Designing a minibinder against adenylyl-sulfate kinase

The target is adenylyl-sulfate kinase, an enzyme of sulfate assimilation. The site spans several of its helices and the loops beside them, mixing charged side chains with aromatic and aliphatic ones. Every structure and outcome here is computed, not measured.

The target sequence is MVVVTPNSYYRPSGTVAVNTLVAVSGVPGTGKTTVAEAIADRIDATVLRTDVVRKELYDAPEYTDAETETVYDEVLDRARERLDSESVVVDATFKTRAVRDAARAVAEETGATFRLVGVECDDAVVRERIRERTDDESDADIEVYELFREQYEPLDAPDLVVDNSGTLAETFDQLDDL

The starting binder, 73 residues long, is MNFEGLPFPEFLDAAADVYAEQIKAAKSDEERERIKKSFLRFVVDERSPGDDEEQEQFFADVGQKLRKIVNAQ

Computed backbone of the complex, before any changes:
């Protein structure tokens, strides 16, 4: 007998699946969005993005910590609502333990599986990608990257760490381990 | 100057004005470099976007403003 429980839904194969909340975290320039979208395609999840929610809440964003906290609260409230019927990938920075813990709590509250996915990329590769986008004007962009990198708290026990330094095929092959 | 409640473009303009005055008063290239790094750190500490697309636009806006400060001499 297939039993439907909170935060699960029937799959085409007739098995009962528990919905998953995926938090994707990575230092700026690592390609988090590419990985988040690939995960969402693989698990048939909805992607929630902080940039989309911020634009819905604010006509003229400030990008302050207080504003970002409000955006995370709204994203996680939406995730909580959606996890009853579907899996969710949250594409945000998740640079602090506090916001990662908040996402984990949403999964616990809804009975969903929680996955923390780190996205890494060799520093030299990130710097080269920045230079390619900005030509002769890369010095400020590289300095900003370094400063954001300093704000990033280490991941505690991530479920998967994806190395996005190589080809897309190499990156996506790692997602089989999720 | 009070930066509270400013939209990001206005915040960036206001911060750039403060740091441009410091650049004008600087007496060495070493001091100018420290002031440029201080500007970048101040902006990044005060404002933080949440995903790669927001970060990319953030980088571009900050870089443009820094170049304006440097060239205002």
């Amino acid at each position: 007998m297939v039993v439907v429980t909170p935060n699960s839904y029937y799959r085409p194969s007739g098995t009962v699946a528990v919905n998953t909340l995926v938090a994707v975290s990575g230092v700026p320039g690592t390609g988090k969005t590419t990985v988040a979208e690939a995960i969402a395609d693989r698990i048939d999840a909805t992607v929630l993005r902080t940039d989309v929610v911020r634009k819905e809440l604010y006509d003229a964003p400030e990008y302050t910590d207080a504003e970002t906290e409000t955006v995370y609260d709204e994203v996680l409230d939406r995730a909580r609502e959606r996890l009853d019927s579907e899996s969710v990938v949250v594409d945000a920075t998740f640079k602090t333990r506090a916001v990662r813990d908040a996402a984990r709590a949403v999964a616990e509250e809804t009975g969903a599986t929680f996955r923390l996915v780190g996205v890494e990329c060799d520093d030299a590769v990130v710097r080269e990608r920045i230079r390619e986008r900005t030509d002769d004007e890369s010095d400020a962009d590289i300095e900003v990257y370094e400063l954001f990198r300093e704000q990033y708290e280490p991941l505690d026990a991530p479920d998967l760490v994806v190395d996005n330094s190589g080809t897309l095929a190499e990156t996506f092959d790692q997602l089989d381990d999720l | 100057m009070n930066f509270e409640g400013l939209p990001f473009p206005e915040f960036l303009d206001a911060a750039a004005d403060v740091y441009a005055e410091q650049i004008k008063a600087a007496k060495s290239d070493e001091e100018r470099e420290r002031i440029k790094k201080s500007f970048l750190r101040f902006v990044v500490d005060e404002r933080s976007p949440g995903d790669d697309e927001e970060q990319e636009q953030f980088f571009a806006d900050v870089g443009q403003k820094l170049r304006k400060i440097v060239n205002a001499q």

The binder meets the target mainly through its second and third helices and the loop joining them. Each trial edits the parent sequence, meaning the best design so far, and is compared with it.

Is Asp51Ser/Gly63Arg predicted to improve on the parent sequence? Yes, it is an improvement. The binder's loop residue Asp51 sat near a like charge, the target's own Asp51, to which serine now hydrogen-bonds. In the third helix, Gly63 hardly reached the target, whereas arginine lies against target Thr134 and Glu137 and forms a salt bridge with Asp141. Both edits suit an acidic surface, though neither can be credited alone. Both are carried forward.

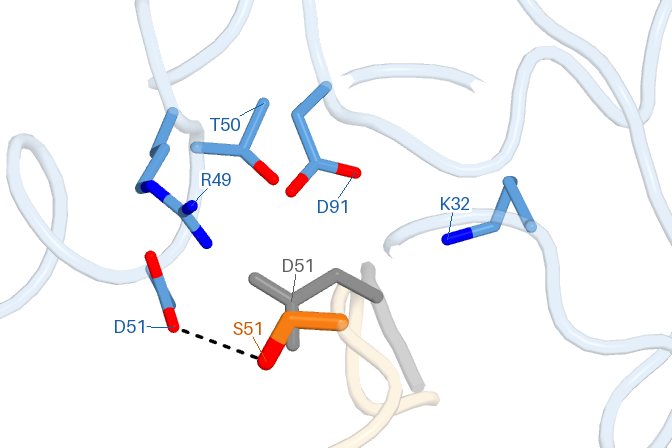
Asp51Ser near target Lys32, Thr50 and Asp51, with the old side chain gray, the new one orange and target residues blue. Here and below, any dashes link polar atoms that lie close in one sampled model; the description keeps to bonds found in a majority of the models.

What does Asp52Leu do to the predicted strength of the complex? It weakens it. At the start of the third helix, Asp52 pairs with target Lys32 and hydrogen-bonds to Thr33 and to the backbone of both. Leucine only grazes Thr33. This spot probably needs a carboxylate, so aspartate stays.

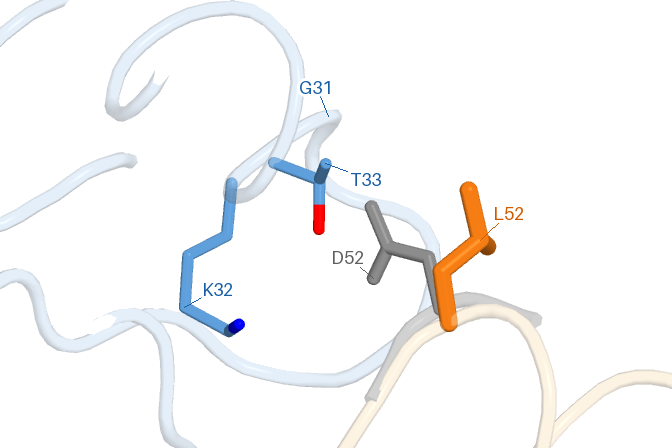
Asp52Leu beside target Gly31, Lys32 and Thr33.

Does Arg41Val/Arg63Gln confer better recognition of the target in the model? No, recognition worsens greatly. In the second helix, valine keeps Arg41's contact with target Leu147 but not its salt bridge to Glu150. Gln63 merely brushes target Glu137 and Asp141. Losing positive charge opposite both acidic patches is the likely cause.

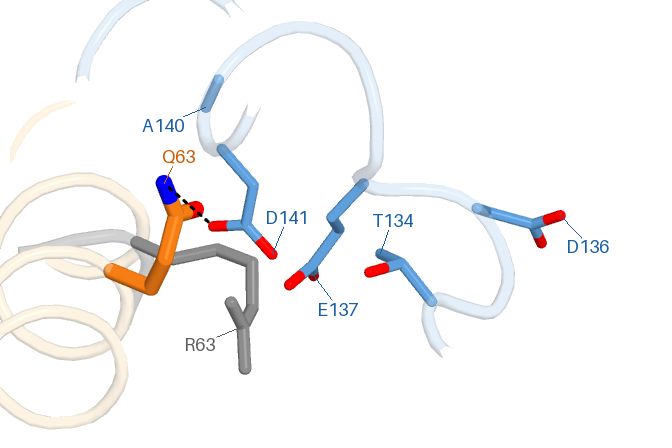
Arg63Gln near target Thr134, Glu137 and Asp141.

If we make Gly5Glu/Phe58His, do we lose predicted affinity? Yes, it falls sharply. Loop residue Gly5 skimmed target Glu62, and glutamate finds no lasting partner. In the third helix, Phe58 rested against target Phe148, but the more polar histidine meets Tyr63 instead. The binder's Pro7 and Phe8 also lose hold of the target loop containing Tyr63, so the damage may extend beyond the edited positions.

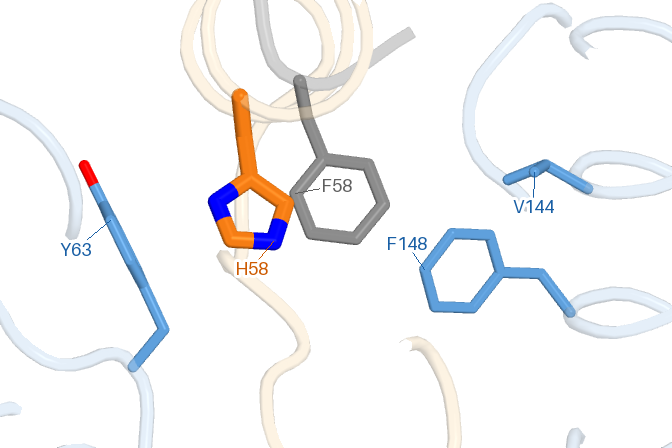
Phe58His among target Tyr63, Val144 and Phe148.

Is Phe8Arg/Arg63Ile expected to outdo the parent sequence? No, it is a step backward. In the first helix, Arg8 preserves the backbone hydrogen bond to target Pro61 and the contact with Tyr63. Ile63 touches target Ala140 and Asp141 but cannot form a salt bridge. That loss may explain the result, although binder Ser48 also gives up a hydrogen bond to target Lys95.

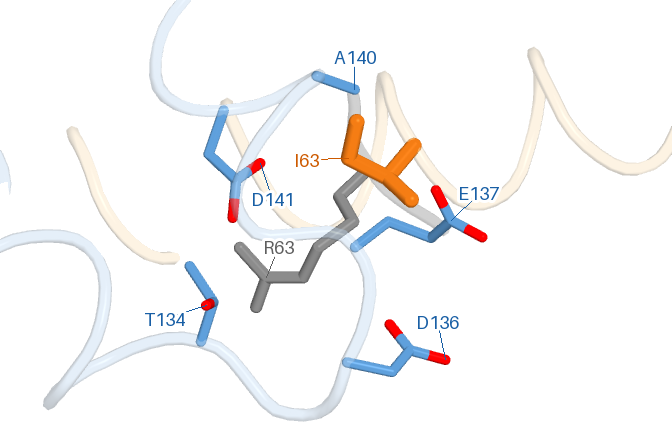
Arg63Ile near target Glu137, Ala140 and Asp141.

How does Gly5Asn/Arg41Phe affect the modelled strength of the complex? It weakens it greatly. Asn5, like glycine, scarcely meets target Glu62. Phe41 loses the salt bridge to target Glu150 and most of the contact with Leu147, while binder Lys37 leaves target Glu143. Arginine probably fits because it offers a nonpolar stem to the leucine and a charged tip to Glu150.

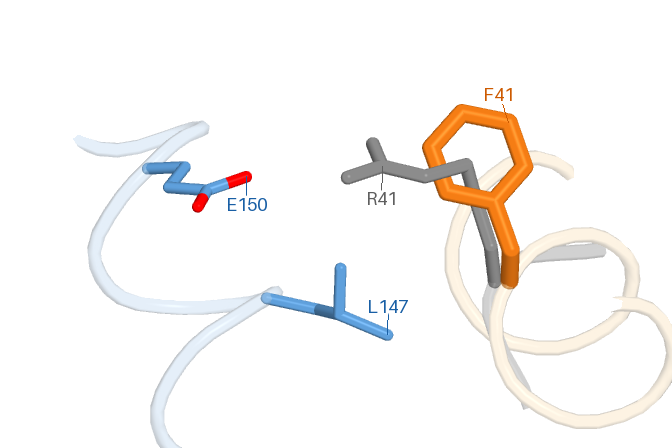
Arg41Phe beside target Leu147 and Glu150.

Does Gly50Val bring better predicted recognition? Yes, recognition improves greatly. Gly50, in the loop before the third helix, offered only a backbone hydrogen bond to target Thr50. Valine keeps it, adds backbone pairing with Thr93, and nestles against Thr50, Thr68 and Tyr72. It appears to fill a pocket that glycine left empty. Val50 joins the parent sequence.

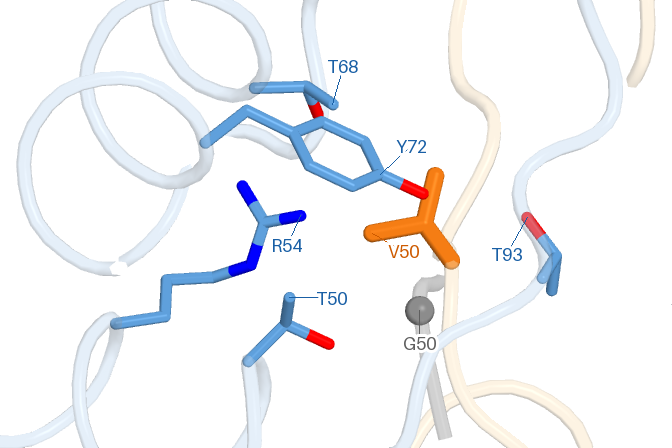
Gly50Val among target Thr50, Thr68, Tyr72 and Thr93.

Does Phe8Gln/Gln55Ala cost predicted affinity? Yes, a great deal, and the model can no longer place the binder reliably. In the parent sequence, Phe8 lies against target Tyr63, and Gln55 of the third helix against Pro28. The edits may remove those supports or disturb the fold, but no dependable contacts are available to tell.

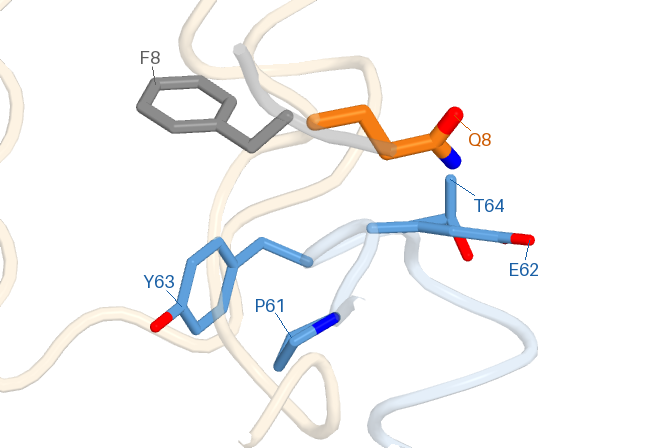
Phe8Gln, overlaid on the parent sequence's pose, near target Pro61, Glu62 and Tyr63.

Is Asp52Tyr/Phe58Ile predicted to be an improvement? No, it is a large step backward. Tyr52 abandons the bonds to target Lys32 and Thr33 and only brushes Arg133. Ile58 makes no persistent contact where phenylalanine reached target Val144 and Phe148. A polar anchor and a hydrophobic one go together, and both losses probably matter.

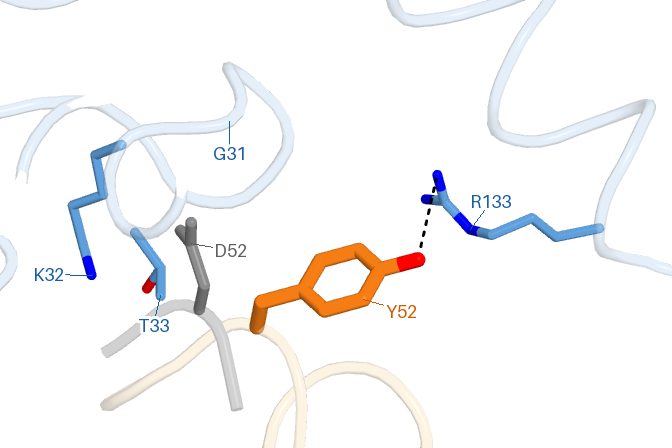
Asp52Tyr near target Lys32, Thr33 and Arg133.

What does Phe8Tyr/Phe59His do to the computed strength of the complex? It weakens it severely. Tyr8 retains the contacts of Phe8. In the third helix, Phe59 spanned target Pro28, Asp141, Val144, Tyr145 and Phe148, but histidine reaches only Asp141 and Val144. Binder Val50 also slips from target Thr68 and Tyr72. Poorer hydrophobic filling around position 59 is the likelier cause.

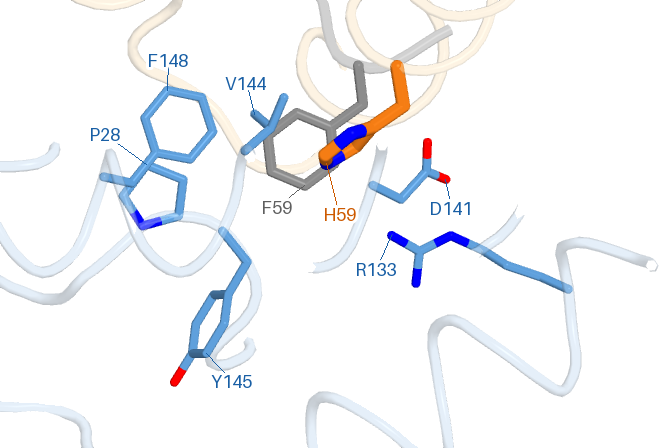
Phe59His among target Pro28, Asp141, Val144, Tyr145 and Phe148.

Does Gly5Glu/Asp52Ser improve recognition in the model? No, recognition becomes much worse. Position 5 stays at the fringe of target Glu62, though now with a like charge. Ser52 keeps a hydrogen bond to target Thr33 but loses the Lys32 salt bridge and the bonds to the target's backbone. A hydroxyl seems a poor substitute for the carboxylate.

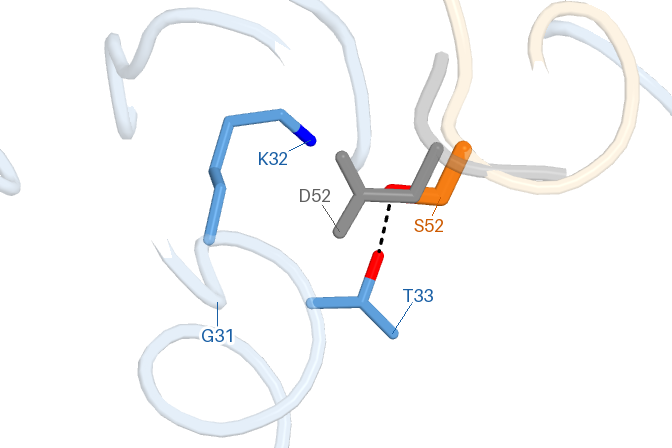
Asp52Ser beside target Gly31, Lys32 and Thr33.

If we make Ser48Asn, do we lose predicted affinity? No, it stays about level. This loop residue keeps its backbone pairing with target Tyr63 and trades a hydrogen bond to Gln151 for bonds to Asp65, Lys95 and Thr68. Binder Pro49, however, loses touch with target Tyr63. Gains and losses may cancel, and serine is retained.

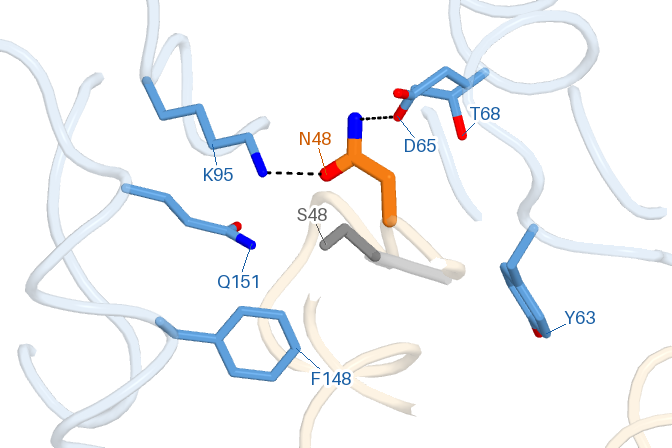
Ser48Asn near target Tyr63, Asp65, Thr68, Lys95 and Gln151.

Is Val50Ile predicted to beat the parent sequence? No, they are roughly equal. Isoleucine occupies the same pocket of target Thr50, Thr68 and Tyr72 and still pairs with Thr93, but lacks the backbone hydrogen bond to Thr50. The extra carbon seems tolerated without being useful, so valine remains.

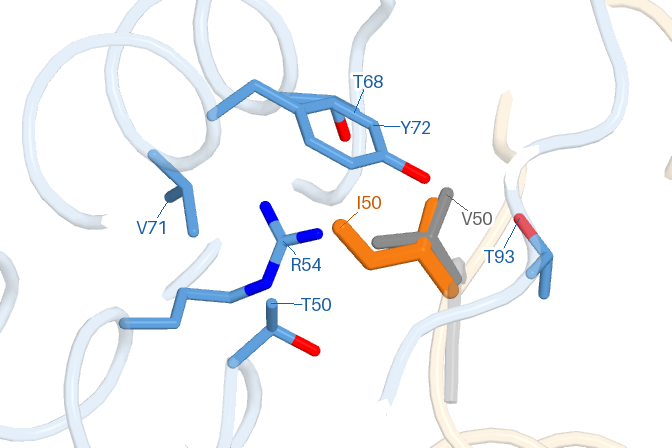
Val50Ile among target Thr50, Thr68, Tyr72 and Thr93.

How does Val50Gly/Lys65Ala change the expected strength of the complex? It weakens it. Glycine vacates the pocket and loses the pairing with target Thr93. Position 65, in the third helix, has no stable target contact as either residue. Since valine alone helped earlier, its removal probably accounts for the decline.

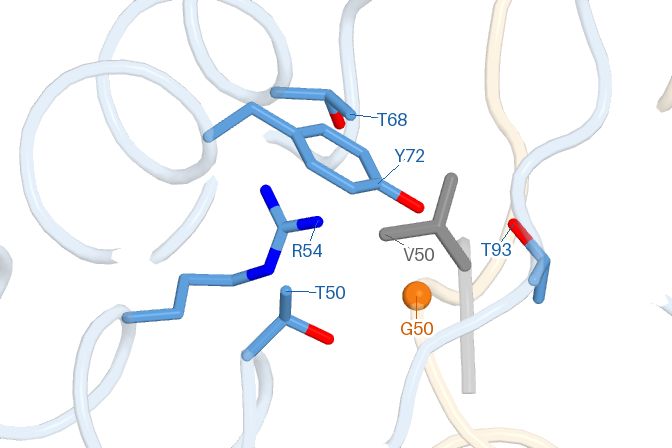
Val50Gly near target Thr50, Thr68, Tyr72 and Thr93.

Does Glu54Leu/Arg63Thr give better predicted recognition? No, it is far worse, and the binder's placement becomes uncertain. In the parent sequence, Glu54 of the third helix forms a salt bridge with target Arg54 and leans on Tyr63, while binder Arg63 pairs with target Asp141. Neither replacement carries a charge, a plausible explanation that the uncertain structure cannot confirm.

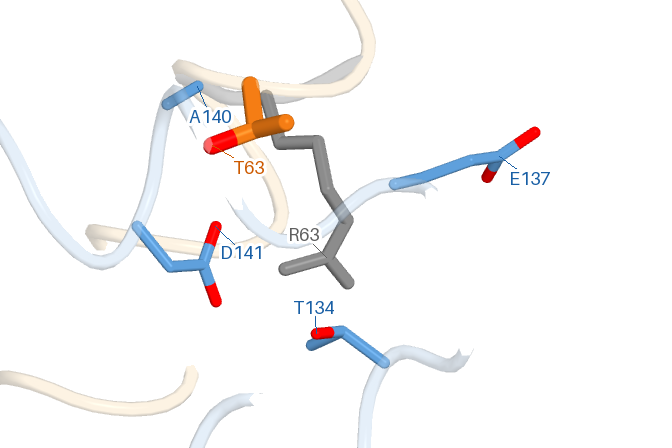
Arg63Thr, overlaid on the parent sequence's pose, near target Glu137, Ala140 and Asp141.

Do we give up predicted affinity with Pro49Asn/Phe59Leu? Yes, it falls. Loop residue Pro49 sat against target Tyr63 and Phe148, whereas asparagine hydrogen-bonds to Arg54 and Asp65. Leu59 loses target Pro28, Tyr145 and Phe148, and binder Val50 leaves its pocket. The new polar bonds apparently do not repay the lost packing.

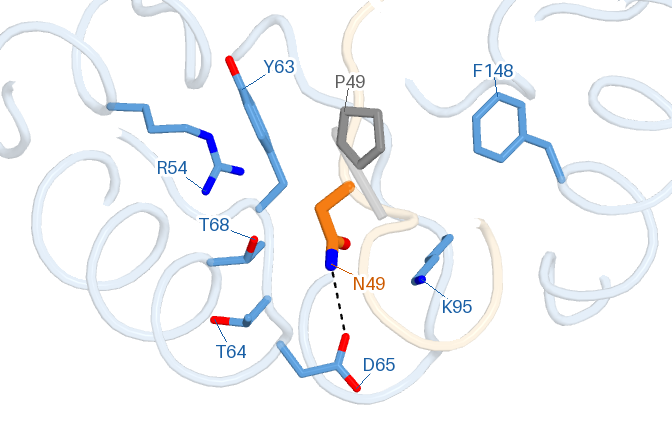
Pro49Asn near target Arg54, Tyr63, Asp65 and Phe148.

Is Val44Gly/Asp45Glu predicted to improve on the parent sequence? No, it is a major step backward. In the second helix, Val44 covered target Val144, Leu147 and Phe148, and glycine keeps only the backbone hydrogen bond to Gln151. Asp45 grazed target Gln151, while the longer glutamate reaches Leu147. That new contact probably cannot make up for uncovering the hydrophobic patch.

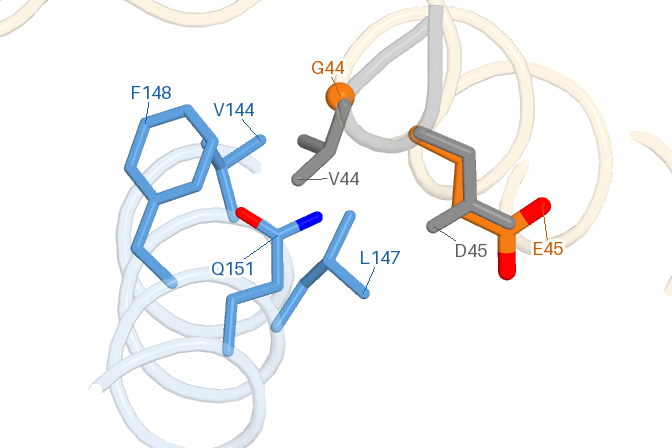
Val44Gly/Asp45Glu beside target Val144, Leu147, Phe148 and Gln151.

The best design overall carries Asp51Ser/Gly63Arg/Gly50Val. It is predicted to bind far better than the starting binder, and its interface is modelled with confidence.

Its sequence is MNFEGLPFPEFLDAAADVYAEQIKAAKSDEERERIKKSFLRFVVDERSPVSDEEQEQFFADVRQKLRKIVNAQ

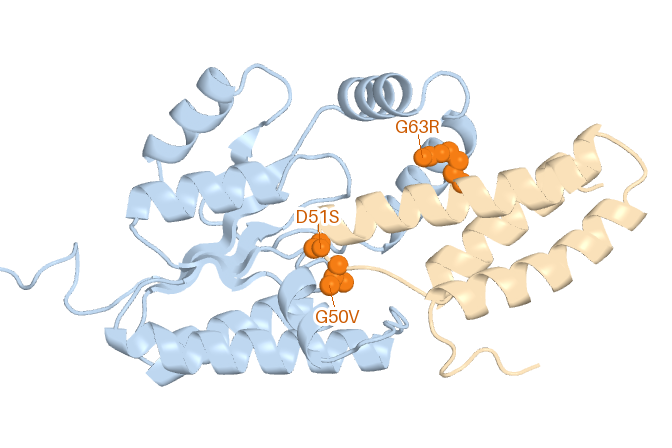
The final complex, with the target pale blue, the binder pale orange and side chains that differ from the start as orange spheres.

The predictions favor a hydrophobic center with matched charges around it. The clearest single-edit evidence supports valine or isoleucine at binder position 50, against target Thr50, Thr68 and Tyr72, and aspartate at 52, facing target Lys32 and Thr33. Position 48 accepts serine or asparagine.

The remaining preferences are less certain because they come from paired edits. The target's patch around Val144 and Phe148 appears to want the binder's Val44, Pro49, Phe58 and Phe59, while binder Phe8 rests on target Tyr63. The predictions favor arginines at binder positions 41 and 63, opposite target Glu150 and Asp141, glutamate at 54, opposite target Arg54, and neutral serine at 51, beside target Asp51. They argue against neutralizing those salt bridges, leaving position 50 as glycine, or putting smaller or more polar side chains on the hydrophobic patch.